Target, a SiaC family regulatory phosphoprotein domain-containing protein from Bacteroidota: MEPLILEQTDRLPGIHFNKATGKFEIKGTSFPEDSRVFYGPVFDWLNKYEKDPNDFTLFAFKMDYFNSSSSLMILEMLHVLDRIFVAGKKVKVYWFYLSIDIDMLDAGKEYATMVSVPFTFEPIEEESELK

Starting minibinder: SAESPAERRERRKREYRRLRRRYLRALLPAYLAFRAEFGGDVFEYISFEEIRDYVLRRHPEFRAVADDEAFLEAVR

Computed backbone of the complex, before any changes:
């Protein structure tokens, strides 16, 4: 299964899904003009992965920001992961957030109430030289 | 009335962010309701803007926080 690798831009998140290495990551800012167009390939890949997933999936969200239409796409990504988890495979979601970004932490906690797949919330620090 | 101007600014920012979270929270169950009705492929039948407008009609107070660009600018 070929990996899905999309380069991060100032308005589109970076995507790195690789079944063989076990890397599953979405990071950065999600503010597409059309969320269906951007996320279409993402769901094509994830739906194929769901048919024969790894025994263990660690999926990392490292989002700086996502717009309201992207918030629905994130829920659908989590639904795919939840189906894999409910089918008996081990799945964990790692939700990263800047320690000062309480809105991102609260968003992750809200998603965690909507699915059965376990979440781990990982604070990250801004550069140590900043106030 | 012991609240300083700086304390009032921070309180208003917290209220603004809280209102935004409520808006995003309201979008999720509205989306799920449409998803259940349409059997999973919501956007074959309605647009994101239609879902947003459905929520805003029921909760006009969310109009203050519904602009994604304005919110991003406000919080960086």
């Amino acid at each position: 299964m070929e990996p899905l690798i999309l380069e991060q831009t100032d308005r589109l998140p970076g995507i790195h899904f690789n079944k063989a290495t076990g890397k599953f990551e979405i990071k950065g800012t999600s503010f597409p003009e059309d969320s269906r167009v951007f996320y279409g390939p993402v769901f094509d890949w994830l739906n194929k992965y769901e048919k024969d997933p790894n025994d263990f999936t660690l999926f990392a969200f490292k989002m700086d920001y996502f717009n309201s239409s992207s918030s629905l796409m994130i829920l659908e990504m989590l639904h795919v992961l939840d189906r894999i988890f409910v089918a008996g495979k081990k799945v964990k979601v790692y939700w990263f957030y800047l320690s000062i970004d309480i809105d991102m932490l609260d968003a992750g906690k809200e998603y965690a109430t909507m699915v059965s797949v376990p979440f781990t919330f990982e604070p990250i620090e801004e550069e140590s030289e900043l106030k | 009335s012991a609240e300083s101007p700086a304390e009032r600014r921070e309180r208003r920012k917290r209220e603004y962010r809280r209102l935004r979270r409520r808006y995003l929270r309201a979008l999720l169950p509205a989306y799920l309701a449409f998803r259940a009705e349409f059997g999973g492929d919501v956007f074959e039948y309605i647009s994101f803007e239609e879902i947003r407008d459905y929520v805003l009609r029921r909760h006009p107070e969310f109009r203050a926080v519904a602009d994604d660009e304005a919110f991003l600018e406000a919080v960086r």

All structures and binding outcomes here are computed predictions, not measurements.

## Variant 1

Q: Imagine the starting binder with R18->K + L32->A + E69->R. How would its affinity compare?

A: Predicted affinity is lower, so the starting design remains the current lead. Binder E69 forms a salt bridge with target R11 and rests against target F31; arginine loses both contacts and brings like charges together. Alanine at 32 no longer reaches target L75, while position 18 has no lasting contact either way. Repulsion and lost packing may both contribute.

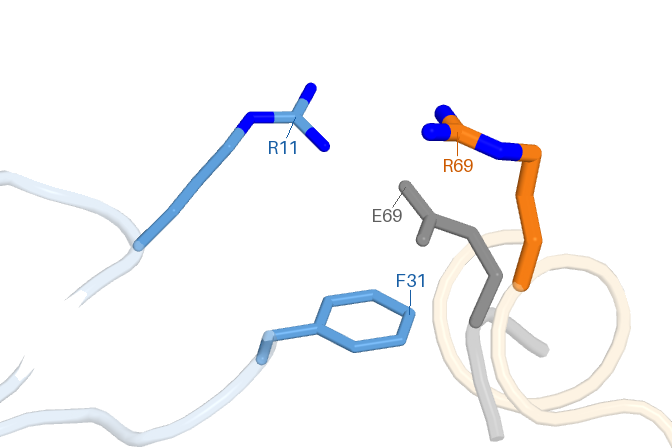
E69->R near target R11 and F31, with the old side chain gray, the new one orange and target residues blue. In every panel, a dashed line is a polar contact in that particular model; the discussion ignores those that don't recur across predictions.

## Variant 2

Q: Is L32->E expected to keep, gain or lose binding?

A: It is expected to gain binding, and becomes the current lead. Like leucine, this helix 1 glutamate lies against target L75, but it adds a hydrogen bond to target H79. It probably suits the spot because its carbon stem preserves packing while its tip finds a polar partner.

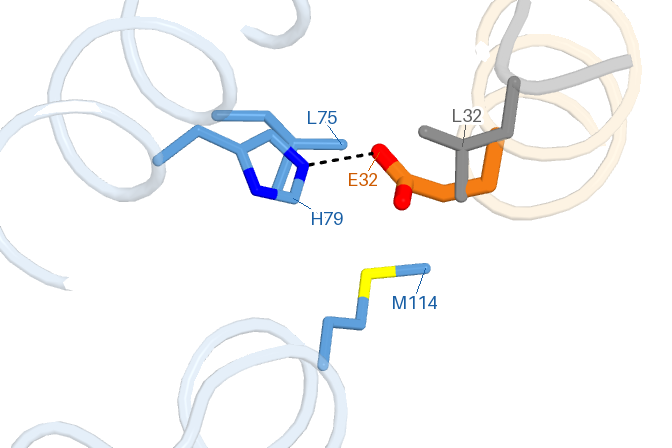
L32->E with target L75, H79 and M114.

## Variant 3

Q: Say we put I51->L + E69->Q into the current lead. Gain, loss or no real change?

A: A predicted loss, so neither replacement stays. Binder position 51 only grazes target L72 with either side chain. Glutamine at 69 still meets target F31 but, being neutral, gives up the salt bridge to target R11. That is the likelier cause, though it is not tested alone.

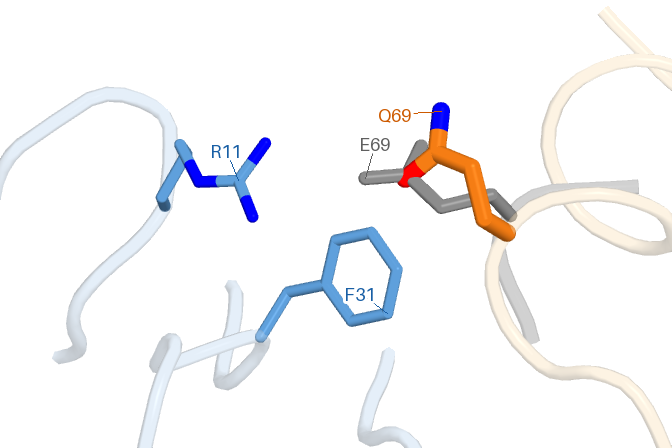
E69->Q with target R11 and F31.

## Variant 4

Q: How would affinity compare in a binder differing from the current lead only by F43->Q + F48->N?

A: Predicted affinity is far lower, and the pair is dropped. In the binder's loop, glutamine at 43 gains a backbone hydrogen bond to target R36 but loses target L72. On helix 2, asparagine at 48 keeps target S69 while losing target S68 and L72. Smaller polar side chains seem poor substitutes for rings covering a hydrophobic leucine.

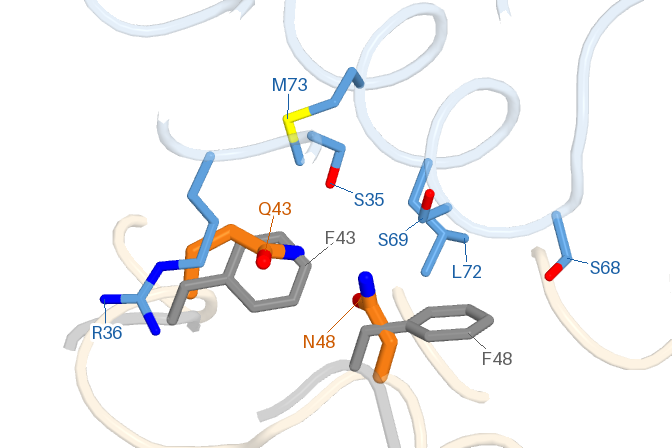
F43->Q + F48->N with target R36, S68, S69, L72 and M73.

## Variant 5

Q: Should we expect E32->L + D68->F + E69->P to keep, gain or lose binding?

A: A large loss is expected, and the current lead stands. Binder position 32 loses its hydrogen bond to target H79, position 68 its hold on target F31, N67 and S68, and position 69 its salt bridge to target R11. Binder L72 also leaves target F31 and Y65. Proline may distort helix 4, but the effects cannot be separated.

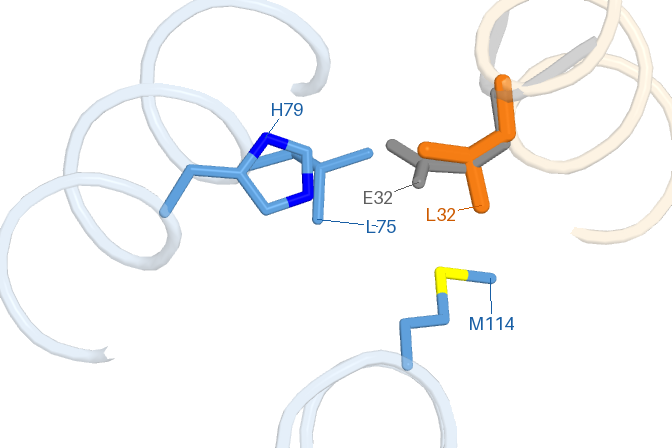
E32->L with target L75, H79 and M114.

## Variant 6

Q: Suppose we introduce I46->L + D68->F. Gain, loss or no real change?

A: A predicted gain, and both replacements enter the current lead. Neither new side chain has a lasting target contact. Binder D68's hydrogen bonds to target S68 disappear, as does binder E69's salt bridge. Meanwhile, on helix 1, R20 bonds to the backbone of target F66, R25 pairs with target D106, and L28 meets target S71. A shifted pose may compensate, but the contacts do not clearly explain the gain.

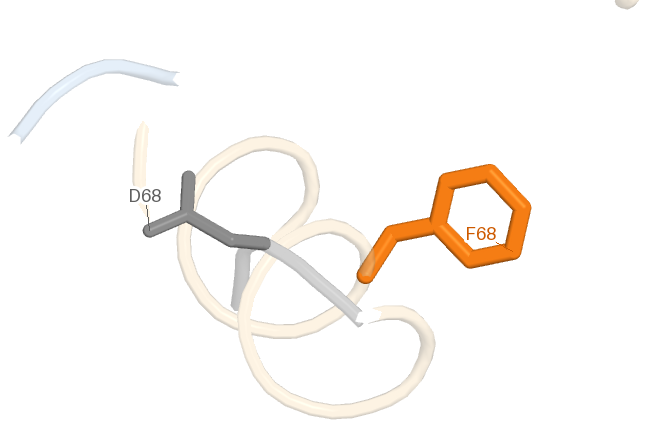
D68->F, with the old binder laid onto the new pose and no target residue close enough to draw.

## Variant 7

Q: Imagine the current lead with R25->I + Y31->E + L72->P. How would its affinity compare?

A: Predicted affinity is far lower, and the variant is discarded. No reliable bound arrangement emerges, so only the old contacts offer clues: binder R25 pairs with target D106, binder Y31 covers target L72 and L75 and bonds to target E76, and binder L72 touches target F31. Glutamate could repel target E76, and proline could disrupt helix 4.

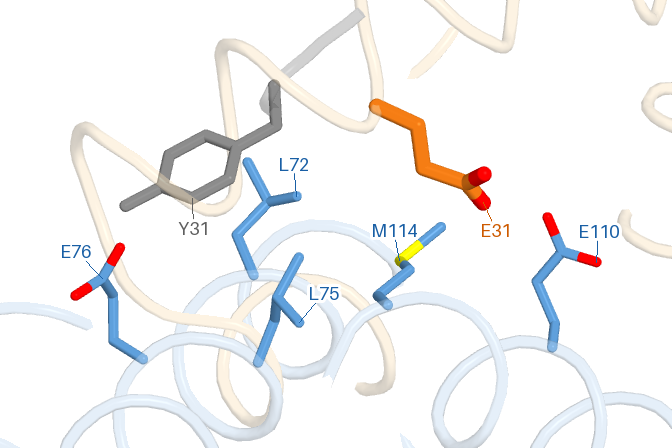
Y31->E laid onto the earlier design's pose, with target L72, L75, E76, E110 and M114.

## Variant 8

Q: Is R25->N likely to keep, gain or lose binding?

A: It is predicted to lose heavily, so arginine stays. This replacement alone leaves the binder without a dependable placement on the target. Arginine reaches from helix 1 to the acidic target D106; asparagine is short, neutral and less comfortable in a helix, any of which might matter.

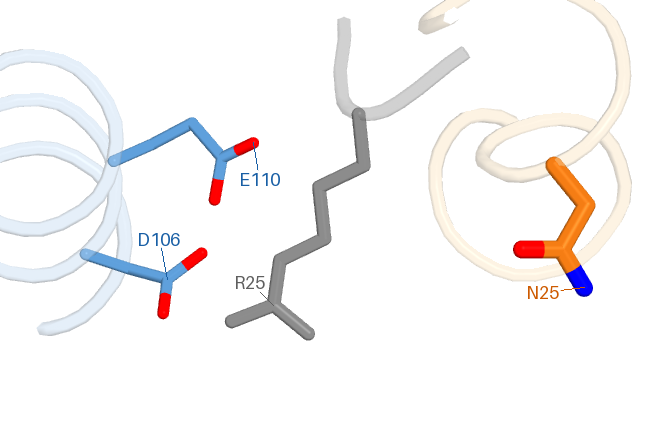
R25->N laid onto the earlier design's pose, with target D106 and E110.

## Variant 9

Q: Say we build in E32->V + F43->Y. Gain, loss or no real change?

A: A large predicted loss, and neither is kept. The bound arrangement is too uncertain to read new contacts. Valine cannot reproduce binder E32's hydrogen bond to target H79 and favors helices less. Tyrosine adds a hydroxyl where binder F43 nestles against target R36, L72 and M73. Either could be responsible.

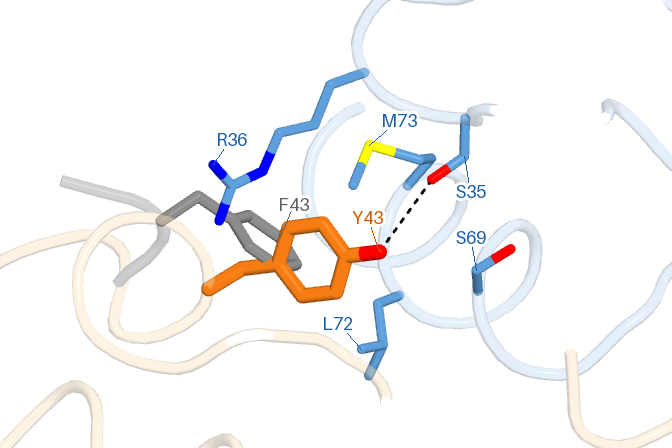
F43->Y with target S35, R36, S69, L72 and M73.

## Variant 10

Q: How would a version carrying R17->L + R20->Q + R25->F compare in affinity with the current lead?

A: Its predicted affinity is lower, so it is set aside. Binder Q20 preserves arginine's contacts with target Y65 and F66. Positions 17 and 25 exchange salt bridges to target D103 and D106 for packing against target Y65 and E110, respectively. Although binder R21 picks up target D106, removing positive charge probably makes helix 1 a poorer match for this acidic patch.

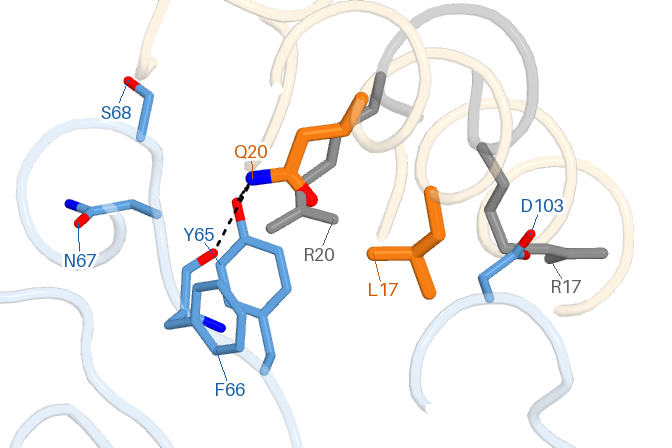
R17->L + R20->Q with target Y65, F66, N67, S68 and D103.

## Variant 11

Q: Would you expect F48->Y to keep, gain or lose binding?

A: It is expected to keep about the same binding, leaving the current lead unchanged. Both rings sit against target S68, S69 and L72. This helix 2 position appears to tolerate a hydroxyl without profiting from it.

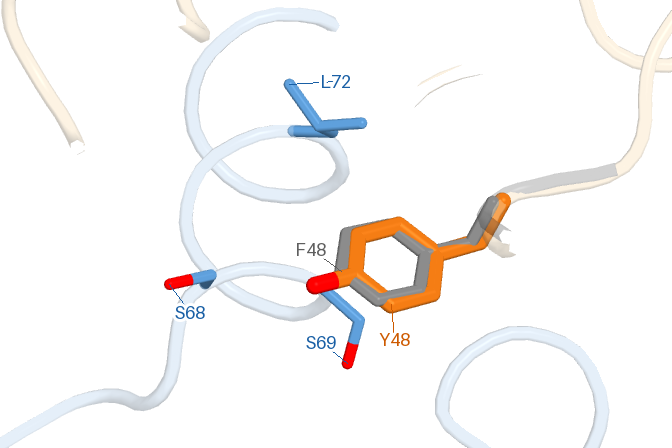
F48->Y with target S68, S69 and L72.

## Variant 12

Q: Suppose the binder receives R20->Y + L24->F. Gain, loss or no real change?

A: A large predicted loss, and the pair is rejected. Binder Y20 lies along target F66, N67 and S68 but lacks arginine's hydrogen bond to the target backbone. Position 24 trades target S68 for S71, A107 and Y111. Binder Y23 and L27 also lose target S68, and binder F43 loses target L72, suggesting that the bulky rings unseat other side chains.

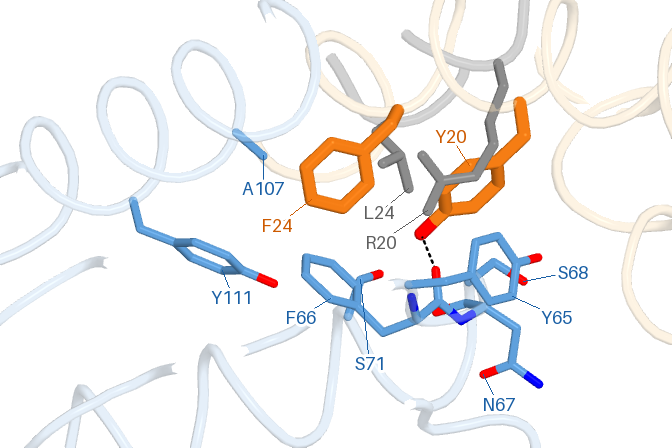
R20->Y + L24->F with target Y65, F66, N67, S68, S71, A107 and Y111.

## Variant 13

Q: Picture the current lead with L28->M + P29->R + F68->D. How would its affinity compare?

A: Predicted affinity is higher, and all three replacements pass into the current lead. Flexible methionine at 28 retains target L75, Y111 and M114 while exchanging target S71 for E110. Arginine at 29 replaces a helix 1 proline that touched target M114, and forms a salt bridge with target E110. Restored binder D68 again meets target F31 and N67 and hydrogen-bonds to target S68. Each is plausibly helpful, but none is isolated.

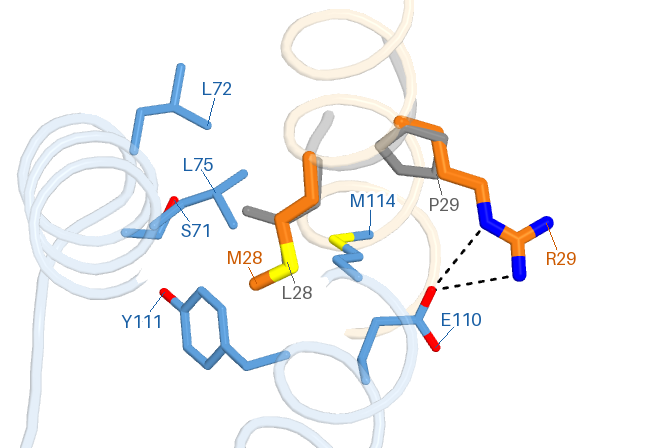
L28->M + P29->R with target S71, L72, L75, E110, Y111 and M114.

## Variant 14

Q: Is E32->L on its own expected to keep, gain or lose binding?

A: It is expected to lose binding, so glutamate stays. Leucine still touches target L75 and M114 but gives up both packing and hydrogen bonding with target H79. This mirrors variant 2 and supports the value of a polar partner for that histidine.

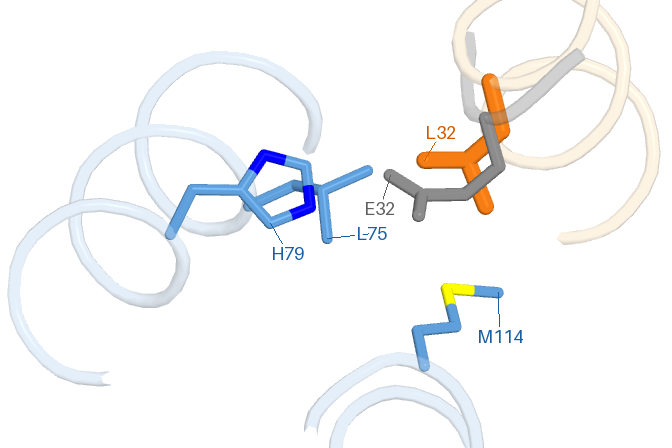
E32->L beside target L75, H79 and M114.

## Variant 15

Q: Say we make F71->Y. Gain, loss or no real change?

A: No real change is predicted, and the current lead keeps phenylalanine. Either ring on helix 4 merely brushes target Y65, so the added hydroxyl probably has little to act on.

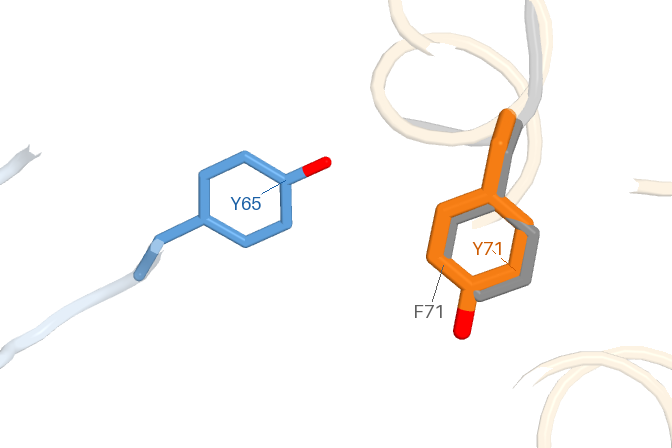
F71->Y with target Y65.

## Variant 16

Q: Imagine a binder differing from the current lead only by L19->A + M28->L + E32->L. How would its affinity compare?

A: Predicted affinity is lower, and nothing carries forward. Binder position 19 has no lasting target contact, leucine at 28 loses target E110, and leucine at 32 loses target H79. Since E32->L is unfavorable alone, this result cannot establish whether methionine beats leucine at 28.

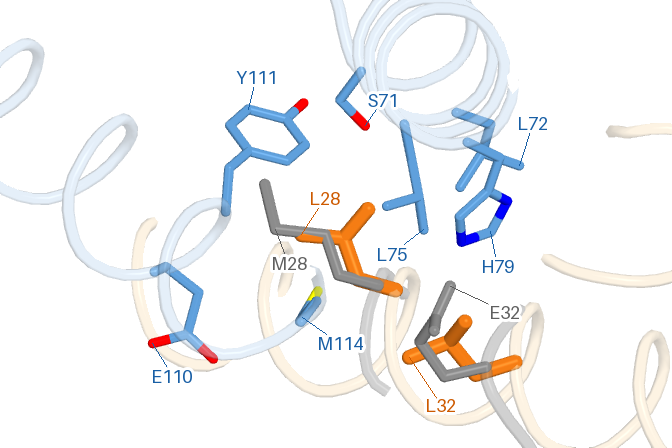
M28->L + E32->L with target L75, H79, E110, Y111 and M114.

## Variant 17

Q: Should R57->E keep, gain or lose binding?

A: It is predicted to keep roughly the same binding and is not adopted. Neither side chain at this helix 2 position engages the target, which probably explains why even a charge reversal matters so little.

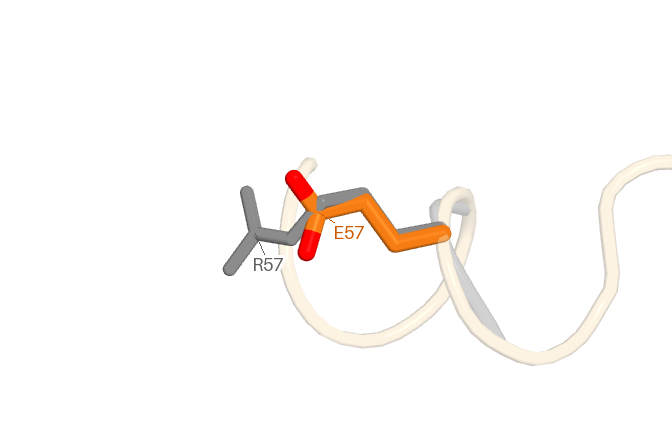
R57->E, with no target residue close enough to draw.

## Variant 18

Q: Suppose we introduce L27->F + R29->Y + L72->E. Gain, loss or no real change?

A: A predicted loss, so the current lead stands. Binder F27 makes fuller contact with target S68 and L72. However, binder Y29, while touching target M114, replaces the salt bridge to target E110 with a hydrogen bond. Binder E72 keeps target F31 but loses target Y65, as does binder R20. These losses may outweigh the added packing.

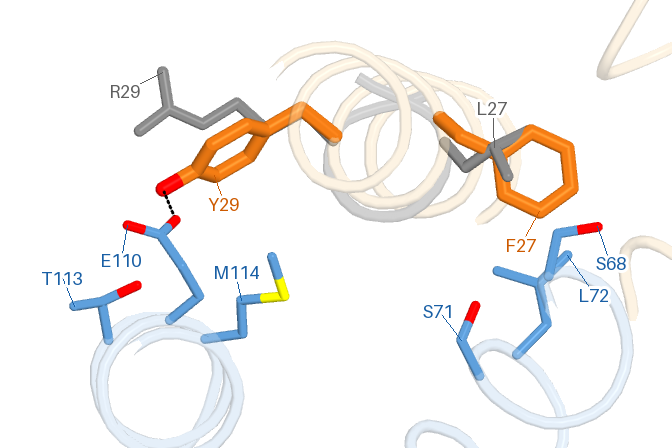
L27->F + R29->Y with target S68, S71, L72, E110, T113 and M114.

## Variant 19

Q: With A64->L as the only difference from the current lead, how would affinity compare?

A: Predicted affinity is comparable, and alanine stays. This helix 3 position makes no sustained target contact with either side chain, so the extra hydrophobic bulk apparently goes unused.

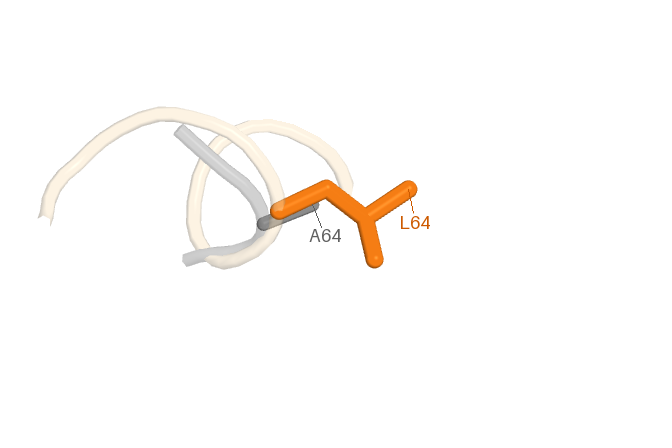
A64->L, with no target residue near enough to show.

## What the target wants

The best design overall is variant 13, which carries L28->M + P29->R + L32->E + I46->L relative to the start: SAESPAERRERRKREYRRLRRRYLRALMRAYEAFRAEFGGDVFEYLSFEEIRDYVLRRHPEFRAVADDEAFLEAVR

Its interface is confidently modelled, and its predicted binding is far better than the starting design's.

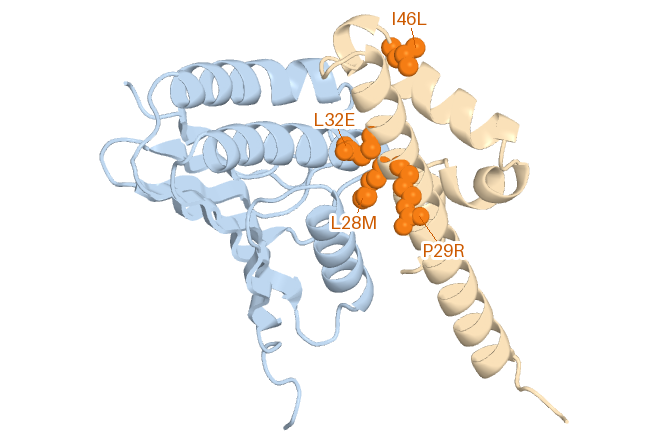
The whole final complex, with the target pale blue, the binder pale orange and side chains that differ from the start as orange spheres.

The predictions favor long, positive side chains on binder helix 1 facing the target's acidic D103, D106 and E110, supplied here by R17, R21, R25 and R29. Binder R20 adds a hydrogen bond to target Y65. Further along, they favor a hydrophobic residue at binder 28 against target L75, Y111 and M114, with binder Y31 and R35 engaging target E76. Glutamate over leucine at binder 32, partnering target H79, is the best isolated preference.

Around target L72, the predictions favor aromatic cover from binder F43 and either phenylalanine or tyrosine at 48. On helix 4, they favor an acidic residue at 69 opposite target R11 and a hydrophobic one at 72 against target F31 and Y65. Binder D68 bonds to target S68, although one improved design does without it.

The replacements to avoid, on these predictions, are asparagine at binder 25 and leucine at 32. With less certainty, because they come in combinations, the same goes for stripping helix 1 of positive charge, paired rings at 20 and 24, an acid at 31, small polar residues at 43 and 48, and proline in helix 4.